Designing a minibinder against a Paenibacillus DUF4375 protein

The target is a DUF4375 domain-containing protein from Paenibacillus, possibly just one domain of it: MRVTLHPQDLNSELLSWLCVKPILESVRGKDSTIKADAYNRLNEGQRALYIFYAFHNHSKSSILEFYWFSSYFISDLKGWPTLTNGLLFYGEESLVQICHDMKELVEFVNLQSDGSWRQAMASDLDENPELLARVTALFDLYLPTAEQCISHMNQYIRSNCEEFYILEN

The starting design is a 70-residue minibinder: QLSMPQLIKFIAEYAKSTGATPADSEDEVDAFLDGFKAWLRENVDDVDFDFVDRYIKTAYEAYLEFGGEV

Co-folded model of the target and the binder:
Amino acid sequence: MRVTLHPQDLNSELLSWLCVKPILESVRGKDSTIKADAYNRLNEGQRALYIFYAFHNHSKSSILEFYWFSSYFISDLKGWPTLTNGLLFYGEESLVQICHDMKELVEFVNLQSDGSWRQAMASDLDENPELLARVTALFDLYLPTAEQCISHMNQYIRSNCEEFYILEN
Amino acid sequence: QLSMPQLIKFIAEYAKSTGATPADSEDEVDAFLDGFKAWLRENVDDVDFDFVDRYIKTAYEAYLEFGGEV
């Protein structure tokens, strides 16, 4: 399954997003069977884009959204290994390390001794200045590292276009 | 005391229990979310509607992407 792009898209800073956006939009609001079927038809590079943008589009928005959405991805969606394996596909070791550090922090705060998860709350950051400082430090590393990751994914796509898109003349 | 994951799951529960479907246009999205807030008032005690109003669009987008399922 490949998206259709126009020649003007090929130099875009949004190229990797343009290669996955139609796929994400095609399954929006659909049940999990339809989402899984669409996801399973993707190749490894497309799956990595899918998961990255599903996480990044929410987590980039603020320190609070970075905190709660990471927690949600780790504890509820069980998506952290899928995210980090996709980043490794693109060789994004620095971003993978940030994800590992964030997982450690989320586990420290929210993983209870019986193995159950406490729900990450917006008030956690207001009530725990040390947590706020640590999440802020990771978010400040995350944003520029994610932008570098996007640039590298764009370069990969330009060099491997047959895996991601077809051109409309 | 709502968390974002709980808000997402409530959206999924509303859609399932009432047969309401996610909408395609901005007006239809607004109608869906108004129905959801009305459902919350009737079905869930002690809801922080300031939290809901602040985060309902974010939770809705996450619901559309993940379906509220783990």

The site combines an aromatic helical surface (target Trp68, Phe69, Tyr72 and Phe73) with two loop regions, one beginning at Arg28 and the other around Met121. The binder initially meets it with its N-terminus and its first and third helices. All structures and binding outcomes here come from computation, not measurement. Substitutions always refer to the binder, and each trial builds on the current lead, the best design so far.

Trial 1. What does L2I+E61Y do to the starting design? Prediction: it binds worse. Binder Glu61, in the third helix, forms a salt bridge with target Arg28, whereas the neutral tyrosine only grazes target His58. Near the N-terminus, binder position 2 brushes target Met121 with either side chain. The lost charge pair is the likelier cause, though the substitutions are not tested separately.

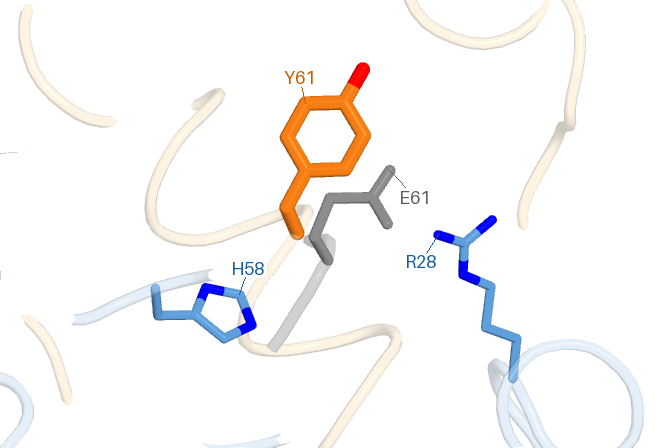
E61Y is shown near target Arg28 and His58, with the old side chain in gray, the new one in orange and target residues in blue. Here and below, any dashes link polar atoms that lie close in one sampled model; only those that persist from model to model count as bonds in the text.

Trial 2. How does L2Q+T58Y fare? Prediction: binding is essentially unchanged. Binder Thr58, in the third helix, lightly touches target Glu65 and Trp68, and the larger tyrosine rests against that glutamate. Binder Gln2 stays as marginal to target Met121 as leucine was. The extra contact brings no evident benefit, and the starting design remains the current lead.

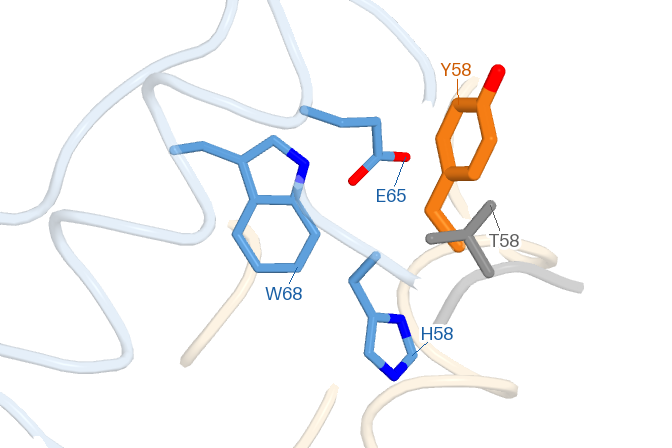
T58Y is shown with target His58, Glu65 and Trp68.

Trial 3. What happens with L64P, near the end of the third helix? Prediction: affinity is far lower. Binder Leu64 lies against target Arg28, and its backbone hydrogen-bonds to target Gly29 and Lys35. The variant has no reliable modelled placement. Proline lacks an amide hydrogen and restricts the backbone, so it plausibly distorts the segment making those bonds.

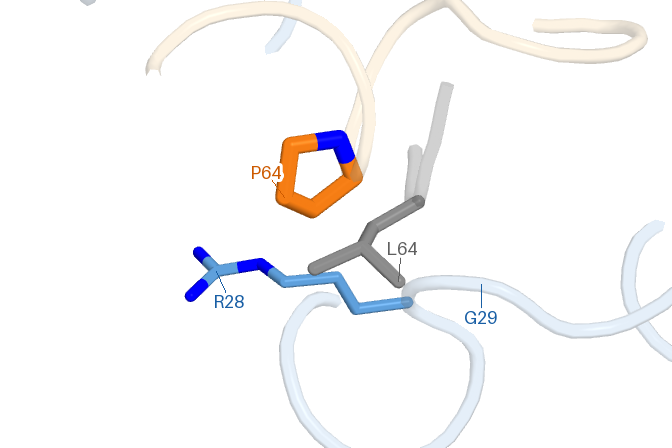
L64P is shown with target Arg28 and Gly29.

Trial 4. What is the effect of I8Y+Y55K? Prediction: binding is greatly reduced. Binder Ile8, in the first helix, sits against target Trp68 and Tyr72, while binder Tyr55, in the third, covers target Leu64. The new complex cannot be modelled with confidence. Tyrosine may crowd the aromatic pair, or lysine's charge may suit a nonpolar neighbour poorly.

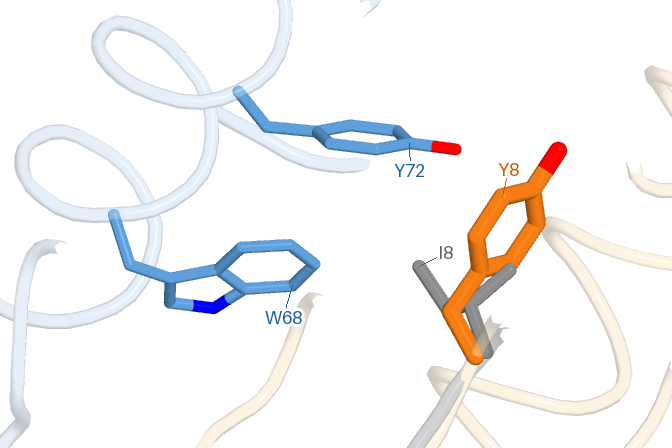
I8Y is shown with target Trp68 and Tyr72, the variant laid onto the earlier design's pose.

Trial 5. Where does K9H+E65Y leave the design? Prediction: it binds much worse. Binder Lys9 has no consistent partner at this stage. Binder Glu65, late in the third helix, contacts target Ala54 and hydrogen-bonds through its backbone to target Lys35. No dependable pose emerges for the variant, but replacing an interface acid with a bulky ring is the more obvious suspect.

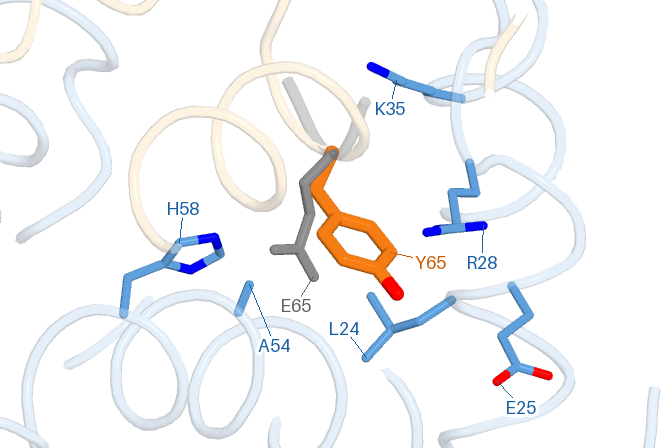
E65Y is shown with nearby target residues, including Arg28, Lys35, Ala54 and His58.

Trial 6. What comes of G67A, in the C-terminal loop? Prediction: affinity stays about the same. Binder Gly67 only skims target Lys35, while alanine makes a backbone hydrogen bond to it. Binder Phe51 and Tyr55 also reach target Trp68, but binder Phe66 loses target Phe69. These shifts may offset one another, and the alanine is not kept.

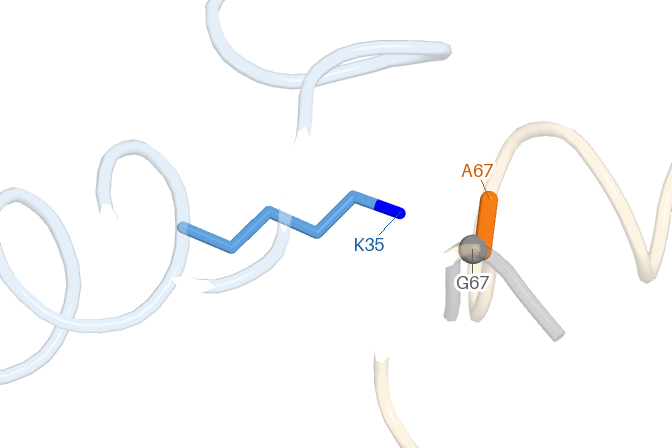
G67A is shown with target Lys35.

Trial 7. How does E69D, in the same loop, compare? Prediction: binding is improved. Binder Glu69 makes only glancing contact with target Ser32. The shorter aspartate sits near target Asp31, a like charge that would ordinarily be unfavorable. Binder Gln1 gains a hydrogen bond to target Ser123, but that also appears in trial 6, so the contacts do not explain the gain. E69D enters the current lead.

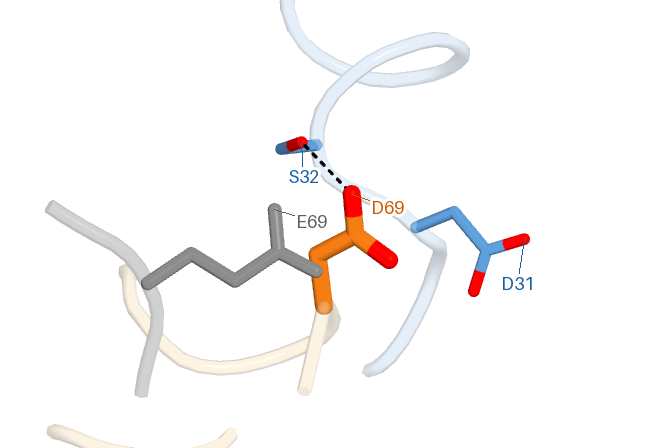
E69D is shown with target Asp31 and Ser32, the old binder laid onto the new pose.

Trial 8. What follows from P5F+E65I? Prediction: affinity falls sharply. In the current lead, binder Pro5, early in the first helix, leans on target Tyr72, and binder Glu65 hydrogen-bonds to target His58. The variant's position on the target is uncertain. Isoleucine's side chain cannot make that bond, and phenylalanine may be too large for proline's space; either could be responsible.

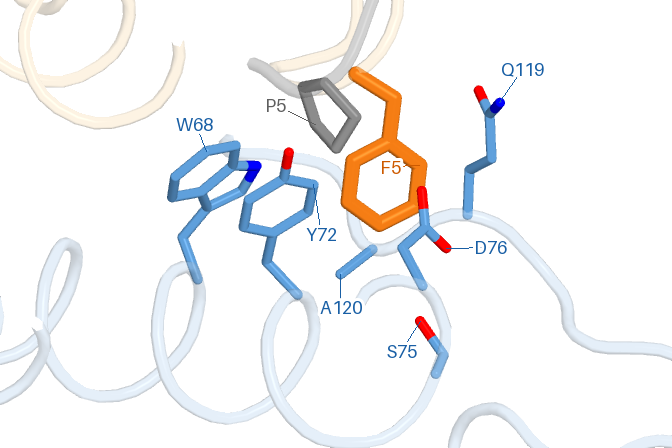
P5F is shown with nearby target residues, including Trp68, Tyr72 and Gln119.

Trial 9. What about P22F+E65D? Prediction: the design binds better. Binder Asp65 keeps the hydrogen bond to target His58 and adds a salt bridge with target Arg28. In a binder loop, Pro22 touches target Gly29, and its replacement lies against Arg28. Binder Phe66 also gains target His58, although hydrogen bonds from the binder's N-terminus to target Ser123 and Gln119 disappear. Engaging the arginine more fully probably helps, and both substitutions carry forward with the credit shared.

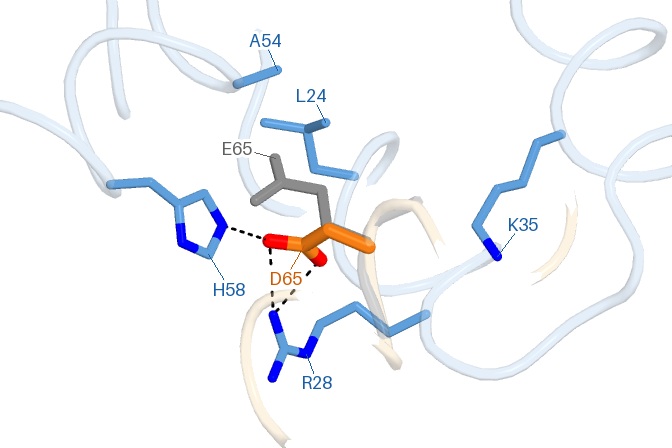
E65D is shown with nearby target residues, including Arg28, Lys35 and His58.

Trial 10. How does the design respond to I11V+E61D? Prediction: affinity is lower. Binder Asp61 retains the salt bridge with target Arg28, and binder position 11 has no lasting target contact either way. Elsewhere, binder Ile8 loses target Trp68 and binder Phe66 loses target Phe69, while other third-helix residues pick up those rings. A shorter acid or a smaller first-helix side chain may shift the fit, so keeping a charge pair is no guarantee.

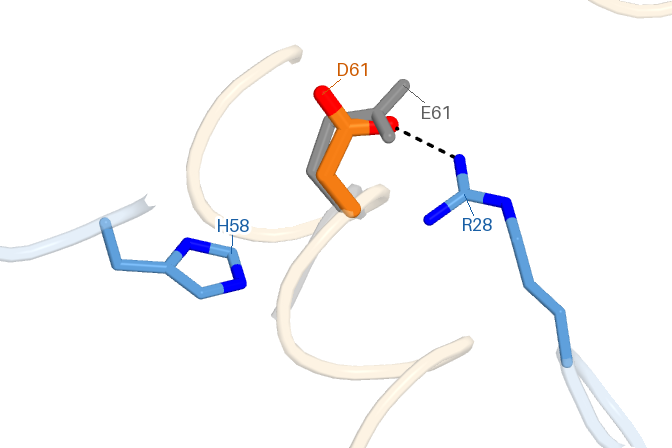
E61D is shown with target Arg28 and His58.

Trial 11. What does A62W do in the third helix? Prediction: binding is reduced. Binder Ala62 scarcely reaches target His58 and Trp68, while tryptophan presses against both, as well as target Phe69 and Tyr72. However, binder Ile8 loses Trp68, and binder Tyr55 moves from target Leu64 to Trp68. The large ring seems to win its contacts by displacing existing ones.

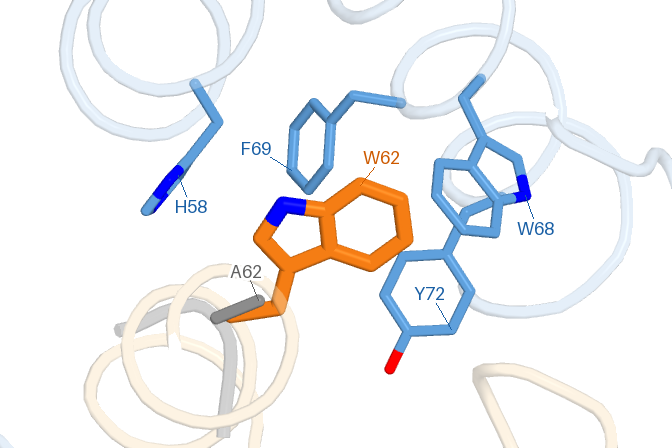
A62W is shown with target His58, Trp68, Phe69 and Tyr72.

Trial 12. What is the result of M4F+L64Y? Prediction: the design binds far worse. Binder Met4, opening the first helix, touches target Trp68, and phenylalanine extends this to target Leu64. Binder Tyr64 keeps the backbone bonds to target Gly29 and Lys35 but gives up leucine's contact with target Arg28. Binder Pro5 also loses target Tyr72. The added bulk may unsettle either end of the interface.

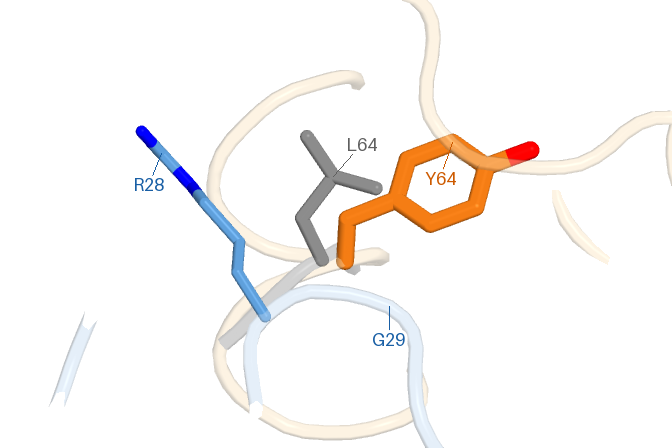
L64Y is shown with target Arg28 and Gly29.

Trial 13. How does P5V+G68A perform? Prediction: affinity is higher. Binder Val5 contacts target Tyr72 and Gln119, just as proline does. In the C-terminal loop, binder Gly68 brushes target Ser32, whereas alanine has no regular partner. Next door, binder Asp69 gains a hydrogen bond to the backbone of Ser32. A less flexible loop might encourage that bond, though valine could also contribute. Both substitutions join the current lead.

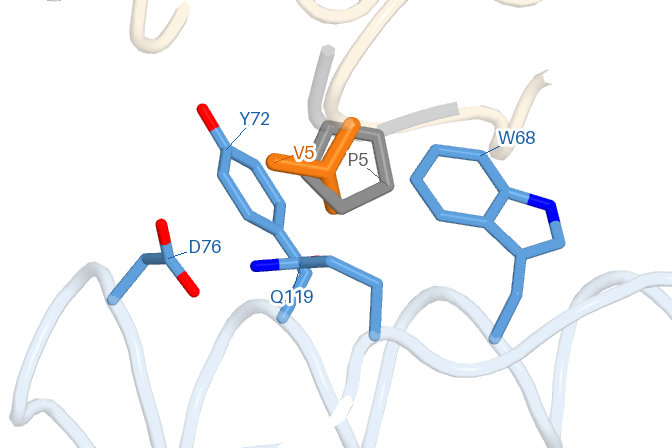
P5V is shown with target Trp68, Tyr72, Asp76 and Gln119.

Trial 14. What happens under S3G+A62D? Prediction: binding is strongly reduced. Binder Ser3 rests on target Met121, which glycine hardly reaches, although the following binder residues gain backbone hydrogen bonds to target Gln119. Binder Asp62 hydrogen-bonds to target His58 but also lies against target Trp68 and Phe69, and binder Phe22 loses its contact with target Gly29. Burying a charge among aromatic rings may cost more than the new bonds return; glycine's flexibility could hurt too.

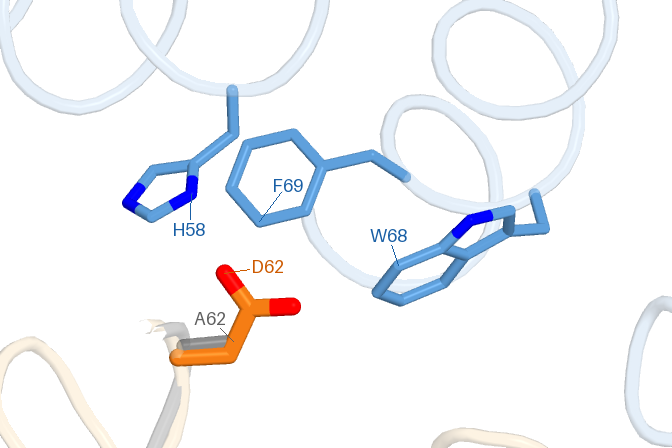
A62D is shown with target His58, Trp68 and Phe69.

Trial 15. What effect does V5A+G35A have? Prediction: affinity holds roughly steady. Binder Ala5 keeps valine's contact with target Tyr72 but no longer reaches target Gln119. Binder position 35, in the second helix, stays out of the interface. Other contacts are traded, with binder Thr58 gaining target Trp68 and binder Phe66 losing Tyr72. Position 5 appears to tolerate a smaller side chain, but the current lead stands.

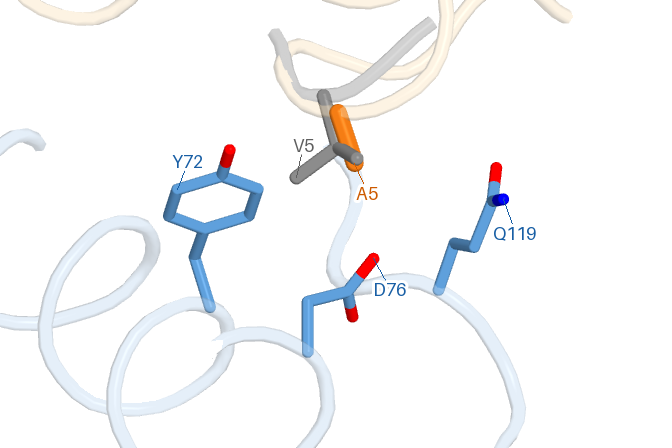
V5A is shown with target Tyr72, Asp76 and Gln119.

Trial 16. How does S3R+E61A turn out? Prediction: affinity is much lower. Binder Arg3 keeps serine's contact with target Met121 and adds target Gln119. Binder Ala61 forfeits the salt bridge to target Arg28 and only skims target His58. As in trial 1, losing that bridge is a likely cause, though the incoming arginine may share responsibility.

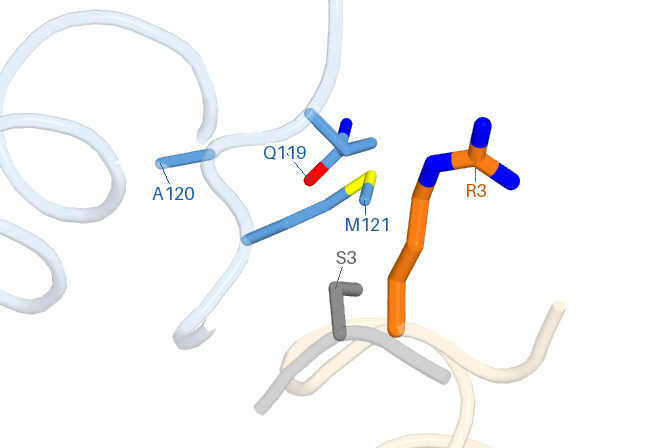
S3R is shown with target Gln119, Ala120 and Met121.

Trial 17. What does M4H+A68V bring? Prediction: binding is improved. Like methionine, binder His4 lies against target Trp68, but it also hydrogen-bonds to it and reaches target Leu64. Binder Val68 settles along target Gly29, Lys30 and Asp31, where alanine has no persistent contact. Binder Ser3 and Gln6 also gain contacts with target Gln119. Both ends of the binder appear better seated, and the pair passes into the current lead, with neither isolated.

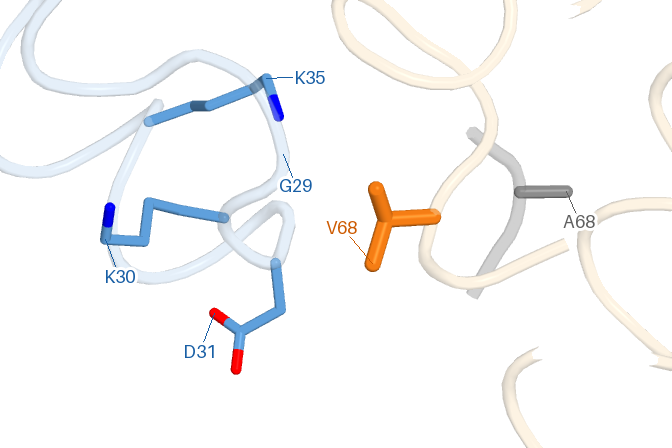
A68V is shown with target Gly29, Lys30, Asp31 and Lys35, the old binder laid onto the new pose.

Trial 18. What does Y55A+V68L change? Prediction: the design binds about as well as before. Binder Ala55 gives up tyrosine's contact with target Leu64, and binder Leu68 keeps target Gly29 and Lys30 but not Asp31. Unless the effects cancel, neither lost contact seems essential. This suggests that the setback in trial 4 stems from an incoming residue more than from removing Tyr55. Neither substitution is kept.

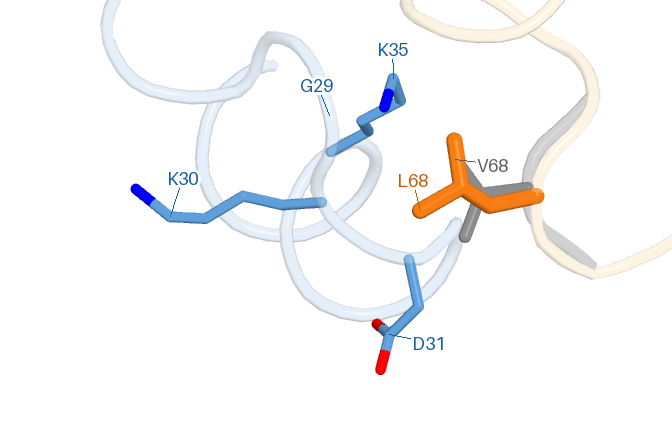
V68L is shown with target Gly29, Lys30, Asp31 and Lys35.

The best design comes from trial 17 and differs from the start by M4H+P5V+P22F+E65D+G68V+E69D. It has a confidently modelled interface and is predicted to bind far better than the starting design: QLSHVQLIKFIAEYAKSTGATFADSEDEVDAFLDGFKAWLRENVDDVDFDFVDRYIKTAYEAYLDFGVDV

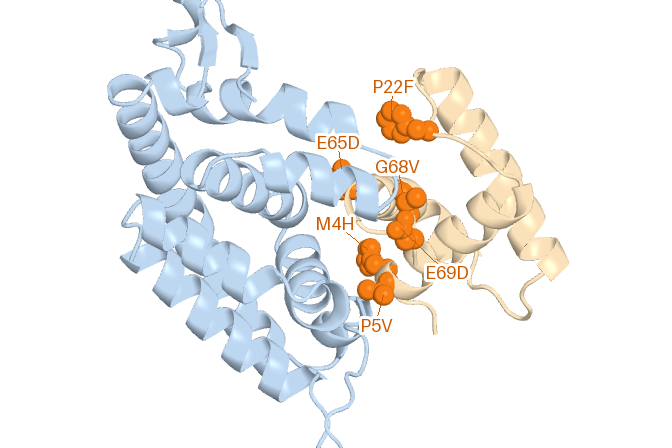
The whole final complex is shown with the target in pale blue, the binder in pale orange and the side chains that differ from the start as orange spheres.

The predictions favor a binder that surrounds target Arg28 with glutamate at position 61, aspartate at 65 and leucine at 64. The acids form salt bridges, with Asp65 also bonding to target His58, while the leucine's backbone holds target Gly29 and Lys35. Binder Phe66, never varied, spans the neighbouring nonpolar patch, including target Phe69, Phe73 and Leu77.

Against target Trp68 and Tyr72, the favored designs use histidine at binder position 4, a small nonpolar residue at 5 and isoleucine at 8, with Ser3 beside target Gln119 and Met121. At the other end, valine or leucine at binder position 68 and aspartate at 69 suit the target stretch from Gly29 to Ser32.

The predictions argue against proline at binder position 64 and tryptophan at 62. With less certainty, because the substitutions come in pairs, they also disfavor replacing Glu61, placing a charge at 62, large aromatics at 5, 8 or 64, and bulky uncharged residues at 65. On this target, additional contacts seem to help only when the existing fit survives them.